The target is an AraC family transcriptional regulator from Cohnella rhizosphaerae.

Target sequence: MLSYVHEHYRNEISLYDLADYLNLSRNYVSTLFKNAVGRNFKDYVGEYRFRQACALIQDNPDLKLKEVADQVGCNTEILTRLFTRHAGMLPSDYQQMCKKKEKADD

Starting nanobody, numbered sequentially along the chain: EVQLVESGGGLVQAGGSLRLSCAASGRTDDIPRMGWFRQAPGKERTFVARINLSFGSTYYADSVKGRFTISRDNAKNTVYLQMNSLKPEDTAIYYCAAKLYYNPGRSYDYWGQGTQVTVSS

Backbone model:
């Protein structure tokens, strides 16, 4: 289940797509995913996109945020919600902090 | 919490090779970047190499480019440093470090205990 998300998250994916891929009913996959992962499918995909966006910004701090959103399969409005929810800050604030050279280890 | 354990250090003659390993355990899902650092006797700790665990991109200090290779095995939560053409100047304690998604700054959040590499002439 997780390998499907990690491979396809950049596209619009749903629980229906996962269920079809596994050749299982939607209700069964929903329960199986929640029990195995501890979160529902939509929340997991959103958090995974957030993690990939963080990694992308950390390596490419000058990348435009529209491009970051596009690369992780969302738009700038969704990206903003993901960063507010999971990092407690705007994506632009996160990006600016990644640009700071103060106390850089690497 | 994340724990990092380095291994593979030792004594080697100049021109030789070593492979360091860093096994990560605990909450490893939260790590987008891992790196290797080194500290020579009487000197400050310096950057050696880093790897993006999501995209696989790498970056090296100029002093090790072409000689050292950082790689990963995501299934084992392990990062490696292949060190070739070793020089006496590479003698140091080598540290593995991990950076969390929630830390947008340029400091690393977790550090290993270090492994000694000694290169004799």
């Amino acid at each position: 289940m997780l390998s499907y998300v990690h491979e396809h998250y950049r596209n619009e994916i749903s629980l229906y797509d996962l269920a079809d891929y596994l050749n299982l009913s939607r209700n069964y996959v929903s329960t199986l995913f929640k029990n195995a992962v501890g979160r529902n499918f939509k929340d997991y995909v959103g958090e995974y996109r957030f993690r990939q966006a963080c990694a992308l910004i950390q390596d490419n701090p000058d990348l435009k945020l529209k491009e970051v959103a596009d690369q992780v399969g969302c738009n700038t409005e969704i990206l903003t919600r993901l960063f507010t929810r999971h990092a407690g800050m705007l994506p632009s604030d996160y990006q600016q902090m990644c640009k700071k050279k103060e106390k850089a280890d690497d | 919490e994340v724990q990092l354990v380095e291994s593979g250090g030792g004594l080697v003659q100049a021109g030789g090779s070593l492979r360091l390993s860093c096994a990560a355990s605990g909450r490893t899902d939260d790590i987008p970047r891992m790196g290797w650092f080194r500290q020579a006797p009487g000197k400050e700790r310096t950057f050696v190499a880093r790897i993006n665990l999501s995209f696989g991109s790498t970056y090296y200090a100029d002093s090790v480019k072409g000689r050292f290779t950082i790689s990963r095995d995501n299934a084992k939560n392990t990062v490696y440093l292949q060190m070739n053409s070793l020089k006496p100047e590479d003698t140091a304690i080598y540290y593995c470090a991990a950076k969390l998604y929630y830390n947008p700054g340029r400091s690393y959040d977790y550090w290993g205990q270090g492994t000694q590499v000694t290169v004799s002439s």

All structures and shifts in binding described here come from computation, not from measurement.

## Mutant 1

What happens when the starting nanobody receives p.Arg50Gly and p.Ser57Asn, both in CDR2?

Result: The mutant is predicted to bind more weakly, and the starting design remains the working design. Arg50 forms a salt bridge with target Asp106, and Ser57 hydrogen-bonds to target Asp59. Glycine cannot replace that positive charge, a plausible cost, but the mutant has no reliable pose to confirm it.

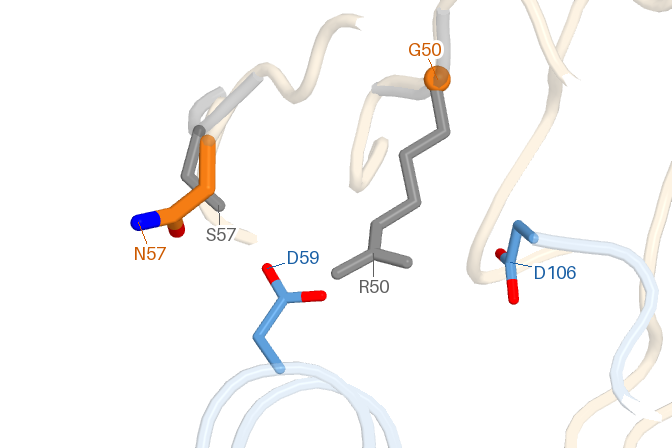
p.Arg50Gly and p.Ser57Asn, overlaid on the earlier pose near target Asp59 and Asp106, with old side chains gray, new ones orange and target residues blue. Only one of the repeated predictions is pictured each time, with dashes for its possible hydrogen bonds; the discussion ignores those that don't recur across predictions.

## Mutant 2

How does CDR3 take p.Tyr101Thr with p.Gly105Phe?

Result: The pair is expected to hurt badly and is dropped. Tyr101 lies against target Arg51 and Cys54, its backbone bonded to target Tyr94, while Gly105 only grazes target Met97. Threonine brings a polar group close to the backbone and phenylalanine may crowd the loop, but the mutant's placement is too uncertain to test either idea.

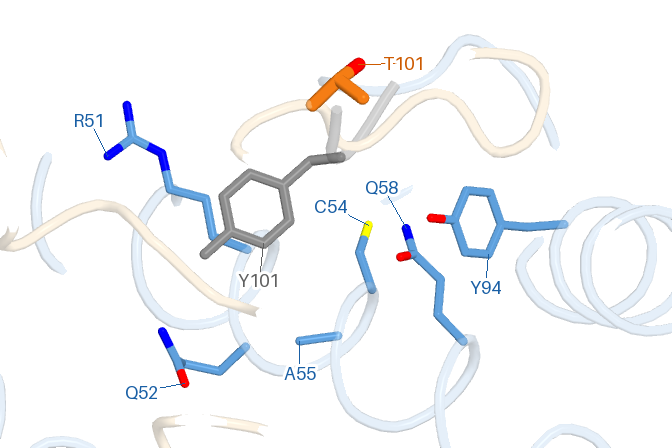
p.Tyr101Thr beside target Arg51, Cys54 and Tyr94.

## Mutant 3

What follows from p.Lys99Asp and p.Pro104Tyr in CDR3?

Result: This mutant underperforms in silico by a wide margin and cannot be positioned with confidence. In the working design, Lys99 brushes target Gln58 and Pro104 rests on target Tyr94 and Met97. Reversing a charge or losing proline's compact, rigid ring could each unsettle the loop.

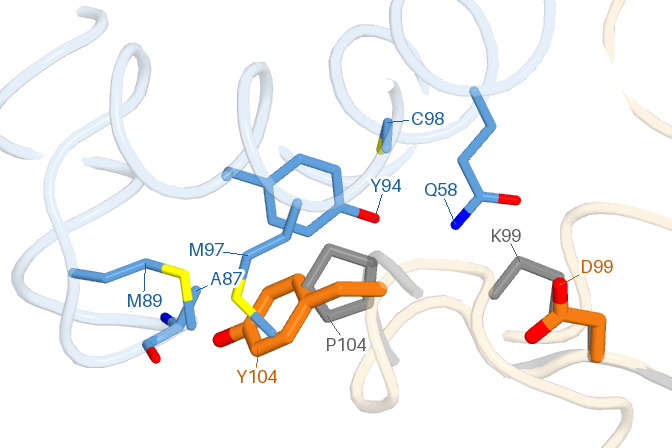
p.Lys99Asp and p.Pro104Tyr, overlaid on the earlier pose near target Gln58, Tyr94 and Met97.

## Mutant 4

In CDR1, what is the effect of p.Asp29Glu and p.Asp30Tyr?

Result: The mutant is predicted to bind more tightly and becomes the working design. Asp30's salt bridge to target Arg51 gives way to Tyr30 packing against the same residue, while position 29 stays at the edge of that arginine. Binder Tyr102 also gains contact with target Phe50. Arginine's long, flat-ended side chain may suit an aromatic partner, though neither change is tested alone.

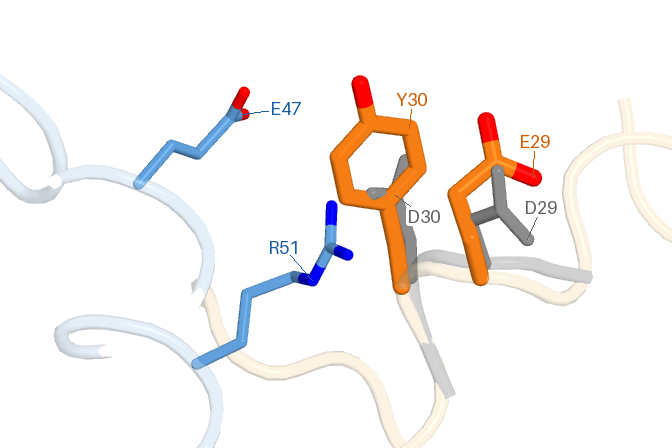
p.Asp29Glu and p.Asp30Tyr near target Glu47 and Arg51.

## Mutant 5

How does the design fare with p.Tyr30His in CDR1 and p.Ser57Arg in CDR2?

Result: These changes are predicted to destabilize the complex severely, so neither is kept. Histidine offers target Arg51 a smaller ring than tyrosine does. Arginine might seem a natural partner for target Asp59, but it may be too long for the spot where serine hydrogen-bonds. No dependable pose settles the matter.

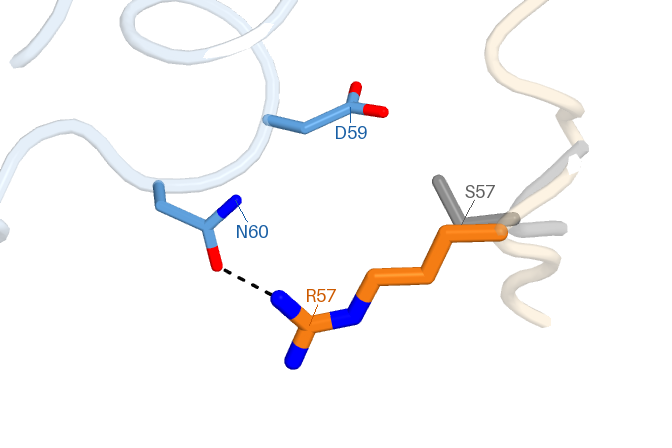
p.Ser57Arg near target Asp59 and Asn60.

## Mutant 6

What do p.Tyr30Arg in CDR1 and p.Tyr101Met in CDR3 do together?

Result: Predicted binding is far weaker, and both tyrosines stay. Each packs against target Arg51, so two of its partners change at once. Arg30 could repel it, and flexible methionine may fit less firmly beside target Cys54. These are inferences, as the mutant's position is unresolved.

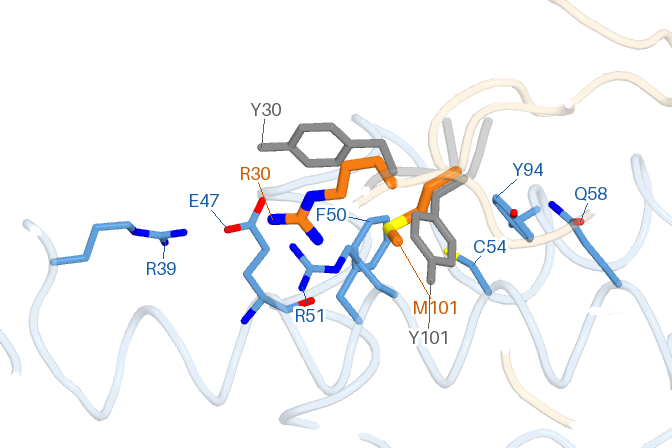
p.Tyr30Arg and p.Tyr101Met, overlaid on the earlier pose near target Glu47, Arg51 and Cys54.

## Mutant 7

What comes of p.Leu100Arg and p.Pro104Ser in CDR3?

Result: The mutant falls far behind in silico, with no trustworthy pose. Leu100 makes little contact with target Gln58, but Pro104 now sits against target Met89, Tyr94 and Met97, with a backbone bond to target Cys98. Small, polar serine probably suits this hydrophobic patch poorly, although the added arginine may share the blame.

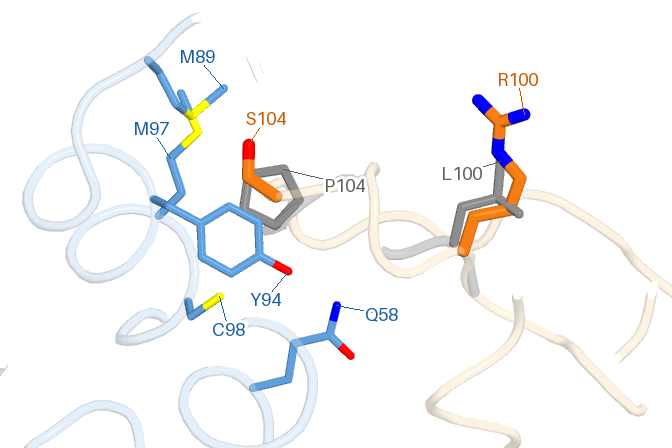
p.Leu100Arg and p.Pro104Ser near target Gln58, Met89, Tyr94 and Met97.

## Mutant 8

How do p.Ser54Glu in CDR2 and p.Tyr101Leu in CDR3 affect the complex?

Result: They are expected to hurt greatly and are set aside. Ser54 hydrogen-bonds to target Gln52, an arrangement that a longer, charged glutamate may not reproduce. Leucine keeps position 101 hydrophobic but presents a different shape to target Arg51 and Cys54. The modelled complex is too uncertain to separate the two effects.

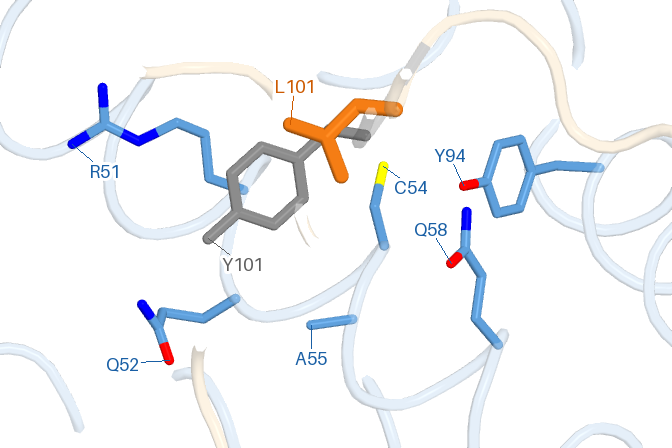
p.Tyr101Leu beside target Arg51, Cys54 and Tyr94.

## Mutant 9

What is the outcome of p.Ser57Asn in CDR2 with p.Lys99Arg in CDR3?

Result: The mutant is predicted to bind much more weakly and finds no convincing pose. Ser57 bonds to target Asp59, and Lys99 now leans on target Gln58. Both changes preserve general chemistry while adding bulk, which hints at limited room around these neighboring target residues.

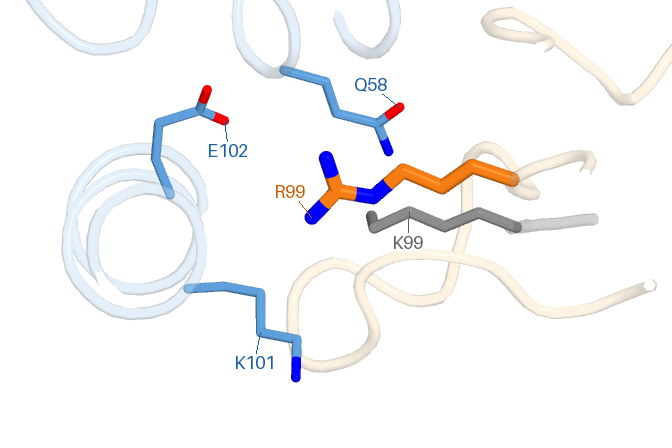
p.Lys99Arg near target Gln58, Lys101 and Glu102.

## Mutant 10

What happens with p.Arg33Leu in CDR1 and p.Tyr102Leu in CDR3?

Result: The mutant underperforms in silico and is not carried forward. Arg33 forms salt bridges with target Asp59 and Asp106 and bonds to the backbone of target Gln58; leucine merely rests on Gln58. Position 102 keeps target Phe50 and trades target His86 for Ala87. Binder Phe37 and Arg50 also lose packing on target Asp105 and Asp106, and binder Asn52 loses its bond to Asp59. Removing the charge between the acidic sites seems the likelier cause.

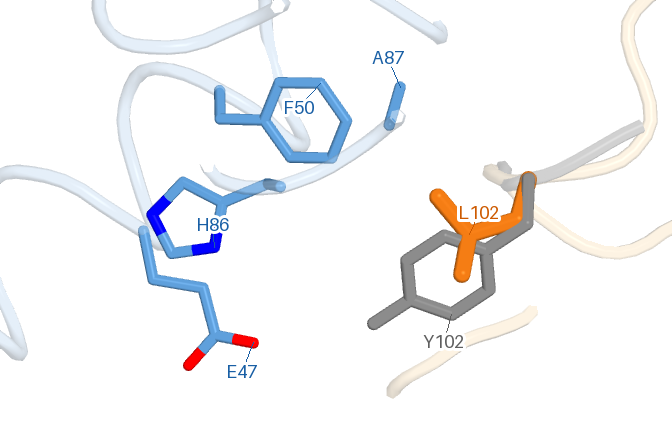
p.Tyr102Leu near target Phe50, His86 and Ala87.

## Mutant 11

How does CDR3 respond to p.Tyr102Trp and p.Arg106Asn?

Result: The pair is predicted to destabilize the complex greatly, leaving no credible pose. Tryptophan may be too large where Tyr102 meets target Phe50 and His86. Binder Arg106, despite lying near the like-charged target Lys101, packs on target Ala104, pairs backbones with target Asp105 and forms a salt bridge with target Asp106. Neutral asparagine cannot supply that bridge.

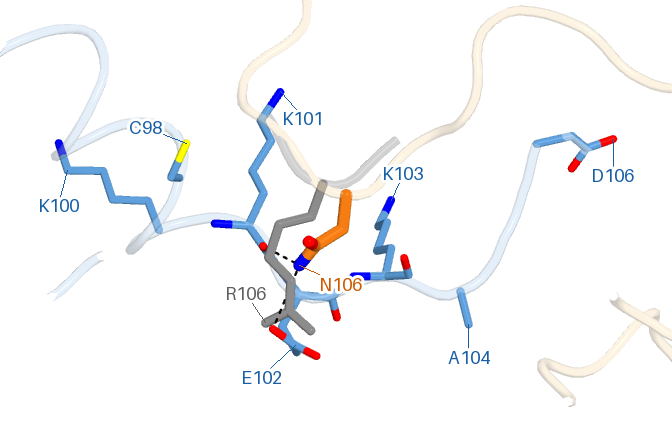
p.Arg106Asn near target Lys101, Ala104 and Asp106.

## Mutant 12

What do p.Tyr30Gly and p.Arg33Gln in CDR1 bring about?

Result: Computed binding weakens sharply, and the working design stands. Glycine removes the ring that covers target Arg51. Glutamine can hydrogen-bond but lacks the charge that pairs Arg33 with target Asp59 and Asp106. Either loss could matter, and the mutant's pose is too doubtful to say which.

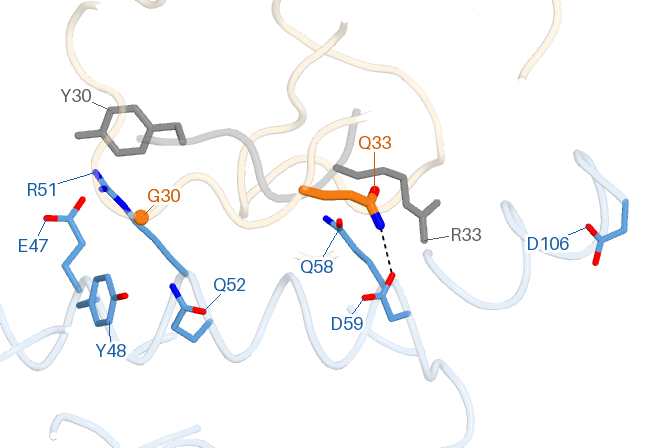
p.Tyr30Gly and p.Arg33Gln near target Arg51, Gln58, Asp59 and Asp106.

## Mutant 13

What is the effect of p.Tyr102Leu combined with p.Gly105Ser in CDR3?

Result: The mutant outperforms the working design in silico and replaces it. Leu102 contacts target Phe50 and Ala87, where tyrosine contacted Phe50 and His86, and its nonpolar side chain may suit that surface. Ser105, like glycine, only skims target Met97. Binder Arg106 is no longer close to target Lys101 in this model. Mutant 10 also carried Leu102, so its setback probably reflects losing Arg33, lacking Ser105, or both.

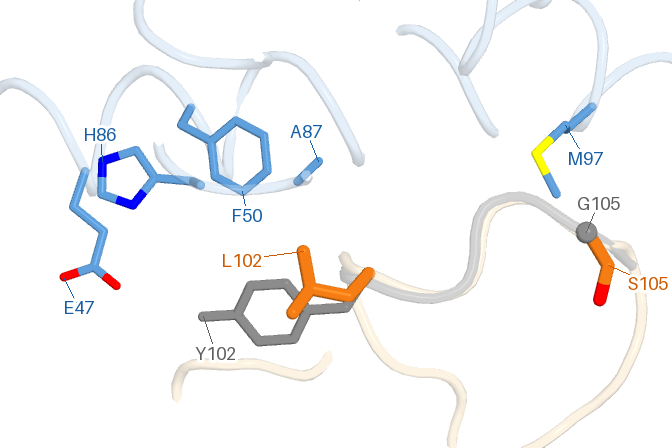
p.Tyr102Leu and p.Gly105Ser near target Phe50, His86, Ala87 and Met97.

## Mutant 14

What if p.Glu29Asp in CDR1 and p.Ser105Gly in CDR3 restore two starting residues?

Result: The reversal is expected to hurt substantially, so Glu29 and Ser105 stay. Glu29 now packs on target Arg51, which the shorter aspartate may struggle to reach. Ser105 hardly meets target Met97, but glycine could loosen the loop. With no secure pose, these modest contacts do not explain so large a drop.

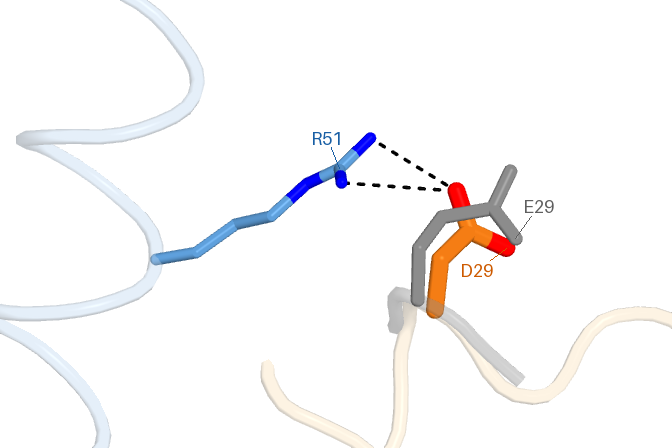
p.Glu29Asp beside target Arg51.

## Mutant 15

How do p.Pro32Ser in CDR1 and p.Tyr101Val in CDR3 fare?

Result: They are predicted to stabilize the complex, and this mutant becomes the working design. Ser32 keeps proline's contact with target Ala55 and adds a hydrogen bond to target Gln58. Val101 retains the packing on target Arg51 and Cys54 and the backbone bond to target Tyr94, gaining another to Gln58.

Elsewhere, binder Glu29 bonds through its backbone to Arg51, binder Tyr30 bonds to target Glu47, and binder Phe55 meets target Gln52. Compact, nonpolar valine may let the loops settle closer, but the credit belongs to the pair. The earlier threonine, methionine and leucine mutants evidently did not show that position 101 needs a ring.

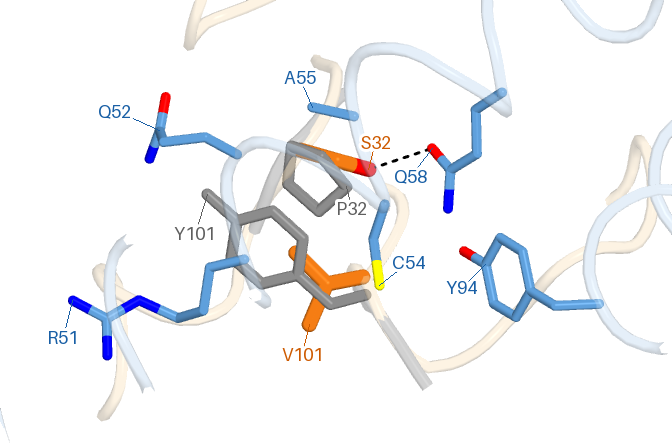
p.Pro32Ser and p.Tyr101Val near target Arg51, Cys54, Ala55, Gln58 and Tyr94.

## Mutant 16

What follows from p.Tyr59Leu in CDR2 and p.Tyr108Leu in CDR3?

Result: The mutant is predicted to bind far more weakly and is discarded. Binder Tyr59 is only marginally in touch with target Asp59, whereas Tyr108 packs on and hydrogen-bonds to target Asp105 and Asp106. Neither leucine holds a lasting contact, and binder Arg33, Phe37 and Arg50 lose interactions with the same two terminal aspartates. Tyr108 probably helps hold this tail in place.

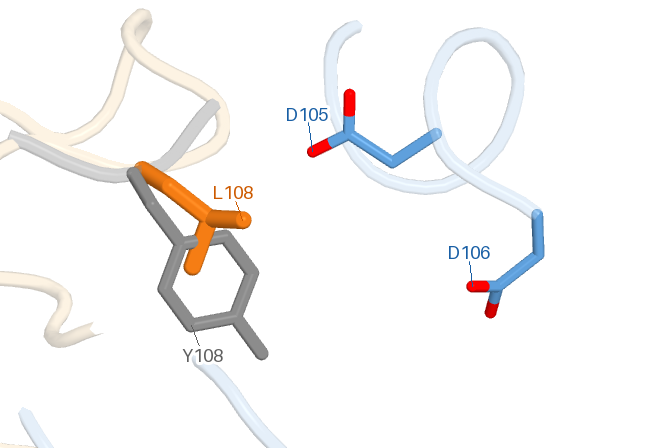
p.Tyr108Leu near target Asp105 and Asp106.

## Mutant 17

What do p.Phe55Tyr and p.Tyr59Met do in CDR2?

Result: Predicted binding is about unchanged, and the working design is retained. Tyr55 preserves the packing on target Gln52, Ala55 and Leu56 and adds a bond to the Gln52 backbone. Met59 loses the faint contact with target Asp59, while binder Tyr30 gains packing on target Glu47. An extra hydrogen bond need not bring a net gain. The tolerance for losing Tyr59 here also points toward position 108 as the main problem in mutant 16.

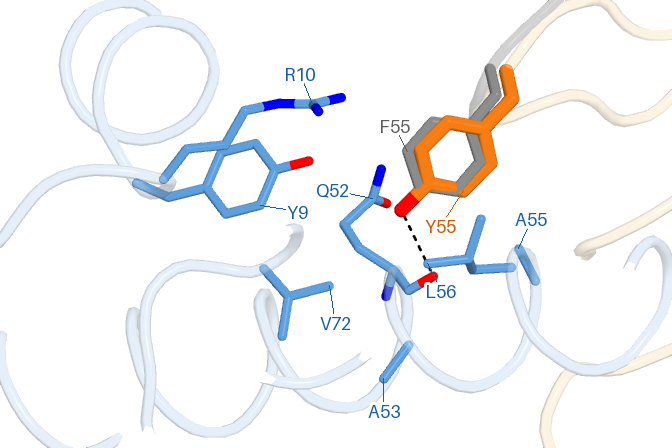
p.Phe55Tyr near target Gln52, Ala55 and Leu56.

## Mutant 18

How does the design take p.Ser57Asn in CDR2 with p.Val101Ile in CDR3?

Result: This combination underperforms in silico and is not adopted. Asn57 loses serine's hydrogen bond to target Asp59. Ile101 keeps valine's contacts and also reaches target Phe50, but binder Lys99 no longer packs on target Gln58. Every mutant carrying Asn57 has lost ground, which makes it a suspect, although the larger isoleucine may also shift the loop.

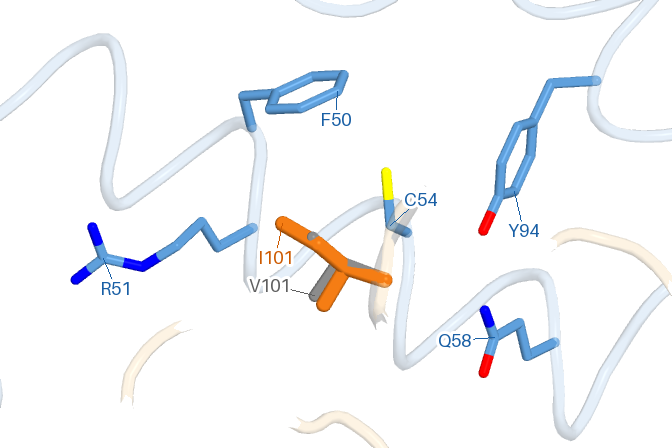
p.Val101Ile near target Phe50, Arg51, Cys54, Gln58 and Tyr94.

## Mutant 19

What comes of p.Tyr30Phe in CDR1 and p.Arg106Tyr in CDR3?

Result: The changes are expected to hurt and are not kept. Phe30 still lies on target Arg51 but has no hydroxyl for target Glu47. Binder Arg106, again near target Lys101 in the working design, engages target Ala104, Asp105 and Asp106; tyrosine exchanges all this for contact with target Glu102. Binder Arg33, Phe37 and Phe47 also lose contacts with the acidic tail, suggesting that the arginine's grip outweighs its like-charge penalty.

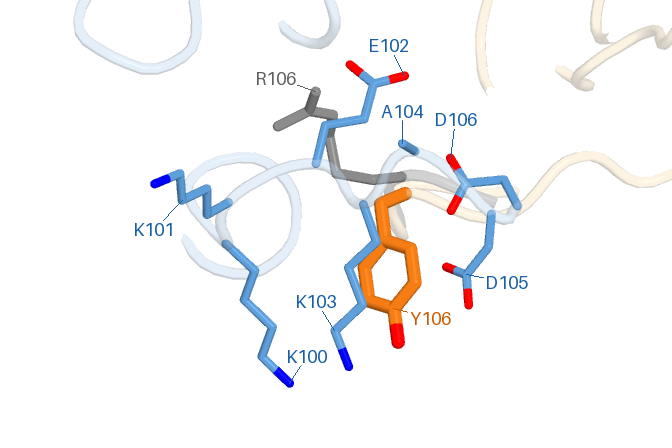
p.Arg106Tyr near target Lys101, Glu102, Asp105 and Asp106.

## What this target wants

The best design is mutant 15, carrying p.Asp29Glu, p.Asp30Tyr, p.Pro32Ser, p.Tyr101Val, p.Tyr102Leu and p.Gly105Ser. It is predicted to bind far more tightly than the starting nanobody, with a confidently modelled interface.

Final sequence: EVQLVESGGGLVQAGGSLRLSCAASGRTEYISRMGWFRQAPGKERTFVARINLSFGSTYYADSVKGRFTISRDNAKNTVYLQMNSLKPEDTAIYYCAAKLVLNPSRSYDYWGQGTQVTVSS

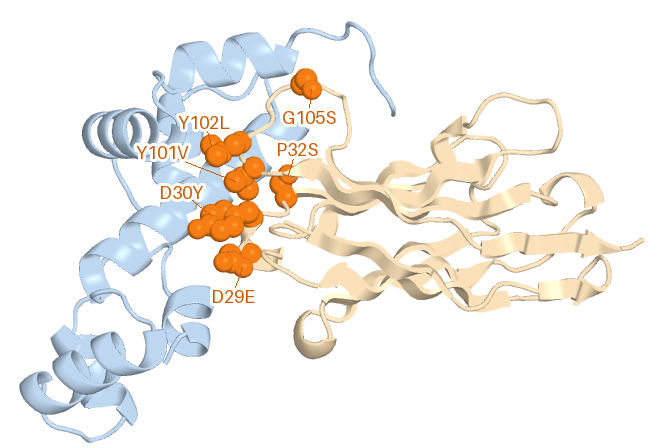
The whole final complex, with the target pale blue, the binder pale orange and side chains that differ from the start as orange spheres.

Every mutant pairs two changes, so preferences at single positions remain inferences. At the target's acidic sites, the predictions favor positive charge: binder Arg33 spans target Asp59 and Asp106, and binder Arg50 and Arg106 also pair with target Asp106. Binder Tyr108 and the framework aromatics Phe37, Phe47 and Trp111 surround the tail.

Along the target's helices, they favor fitted packing with well-placed polar groups. Binder Glu29 and Tyr30 cover target Arg51, with the tyrosine hydroxyl reaching target Glu47. Binder Ser32, Ser54 and Ser57 provide short hydrogen-bonding side chains for target Gln58, Gln52 and Asp59, respectively, and either phenylalanine or tyrosine at binder position 55 covers target Ala55 and Leu56. In CDR3, compact nonpolar residues fare best: Val101 against target Arg51 and Cys54, Leu102 against target Phe50 and Ala87, and Pro104 against target Tyr94 and Met97, alongside binder Lys99 and Ser105.

The predictions argue against neutralizing the three arginines, replacing Tyr108 or Pro104, enlarging Ser54 or Ser57, and placing very bulky rings at binder positions 102 or 105.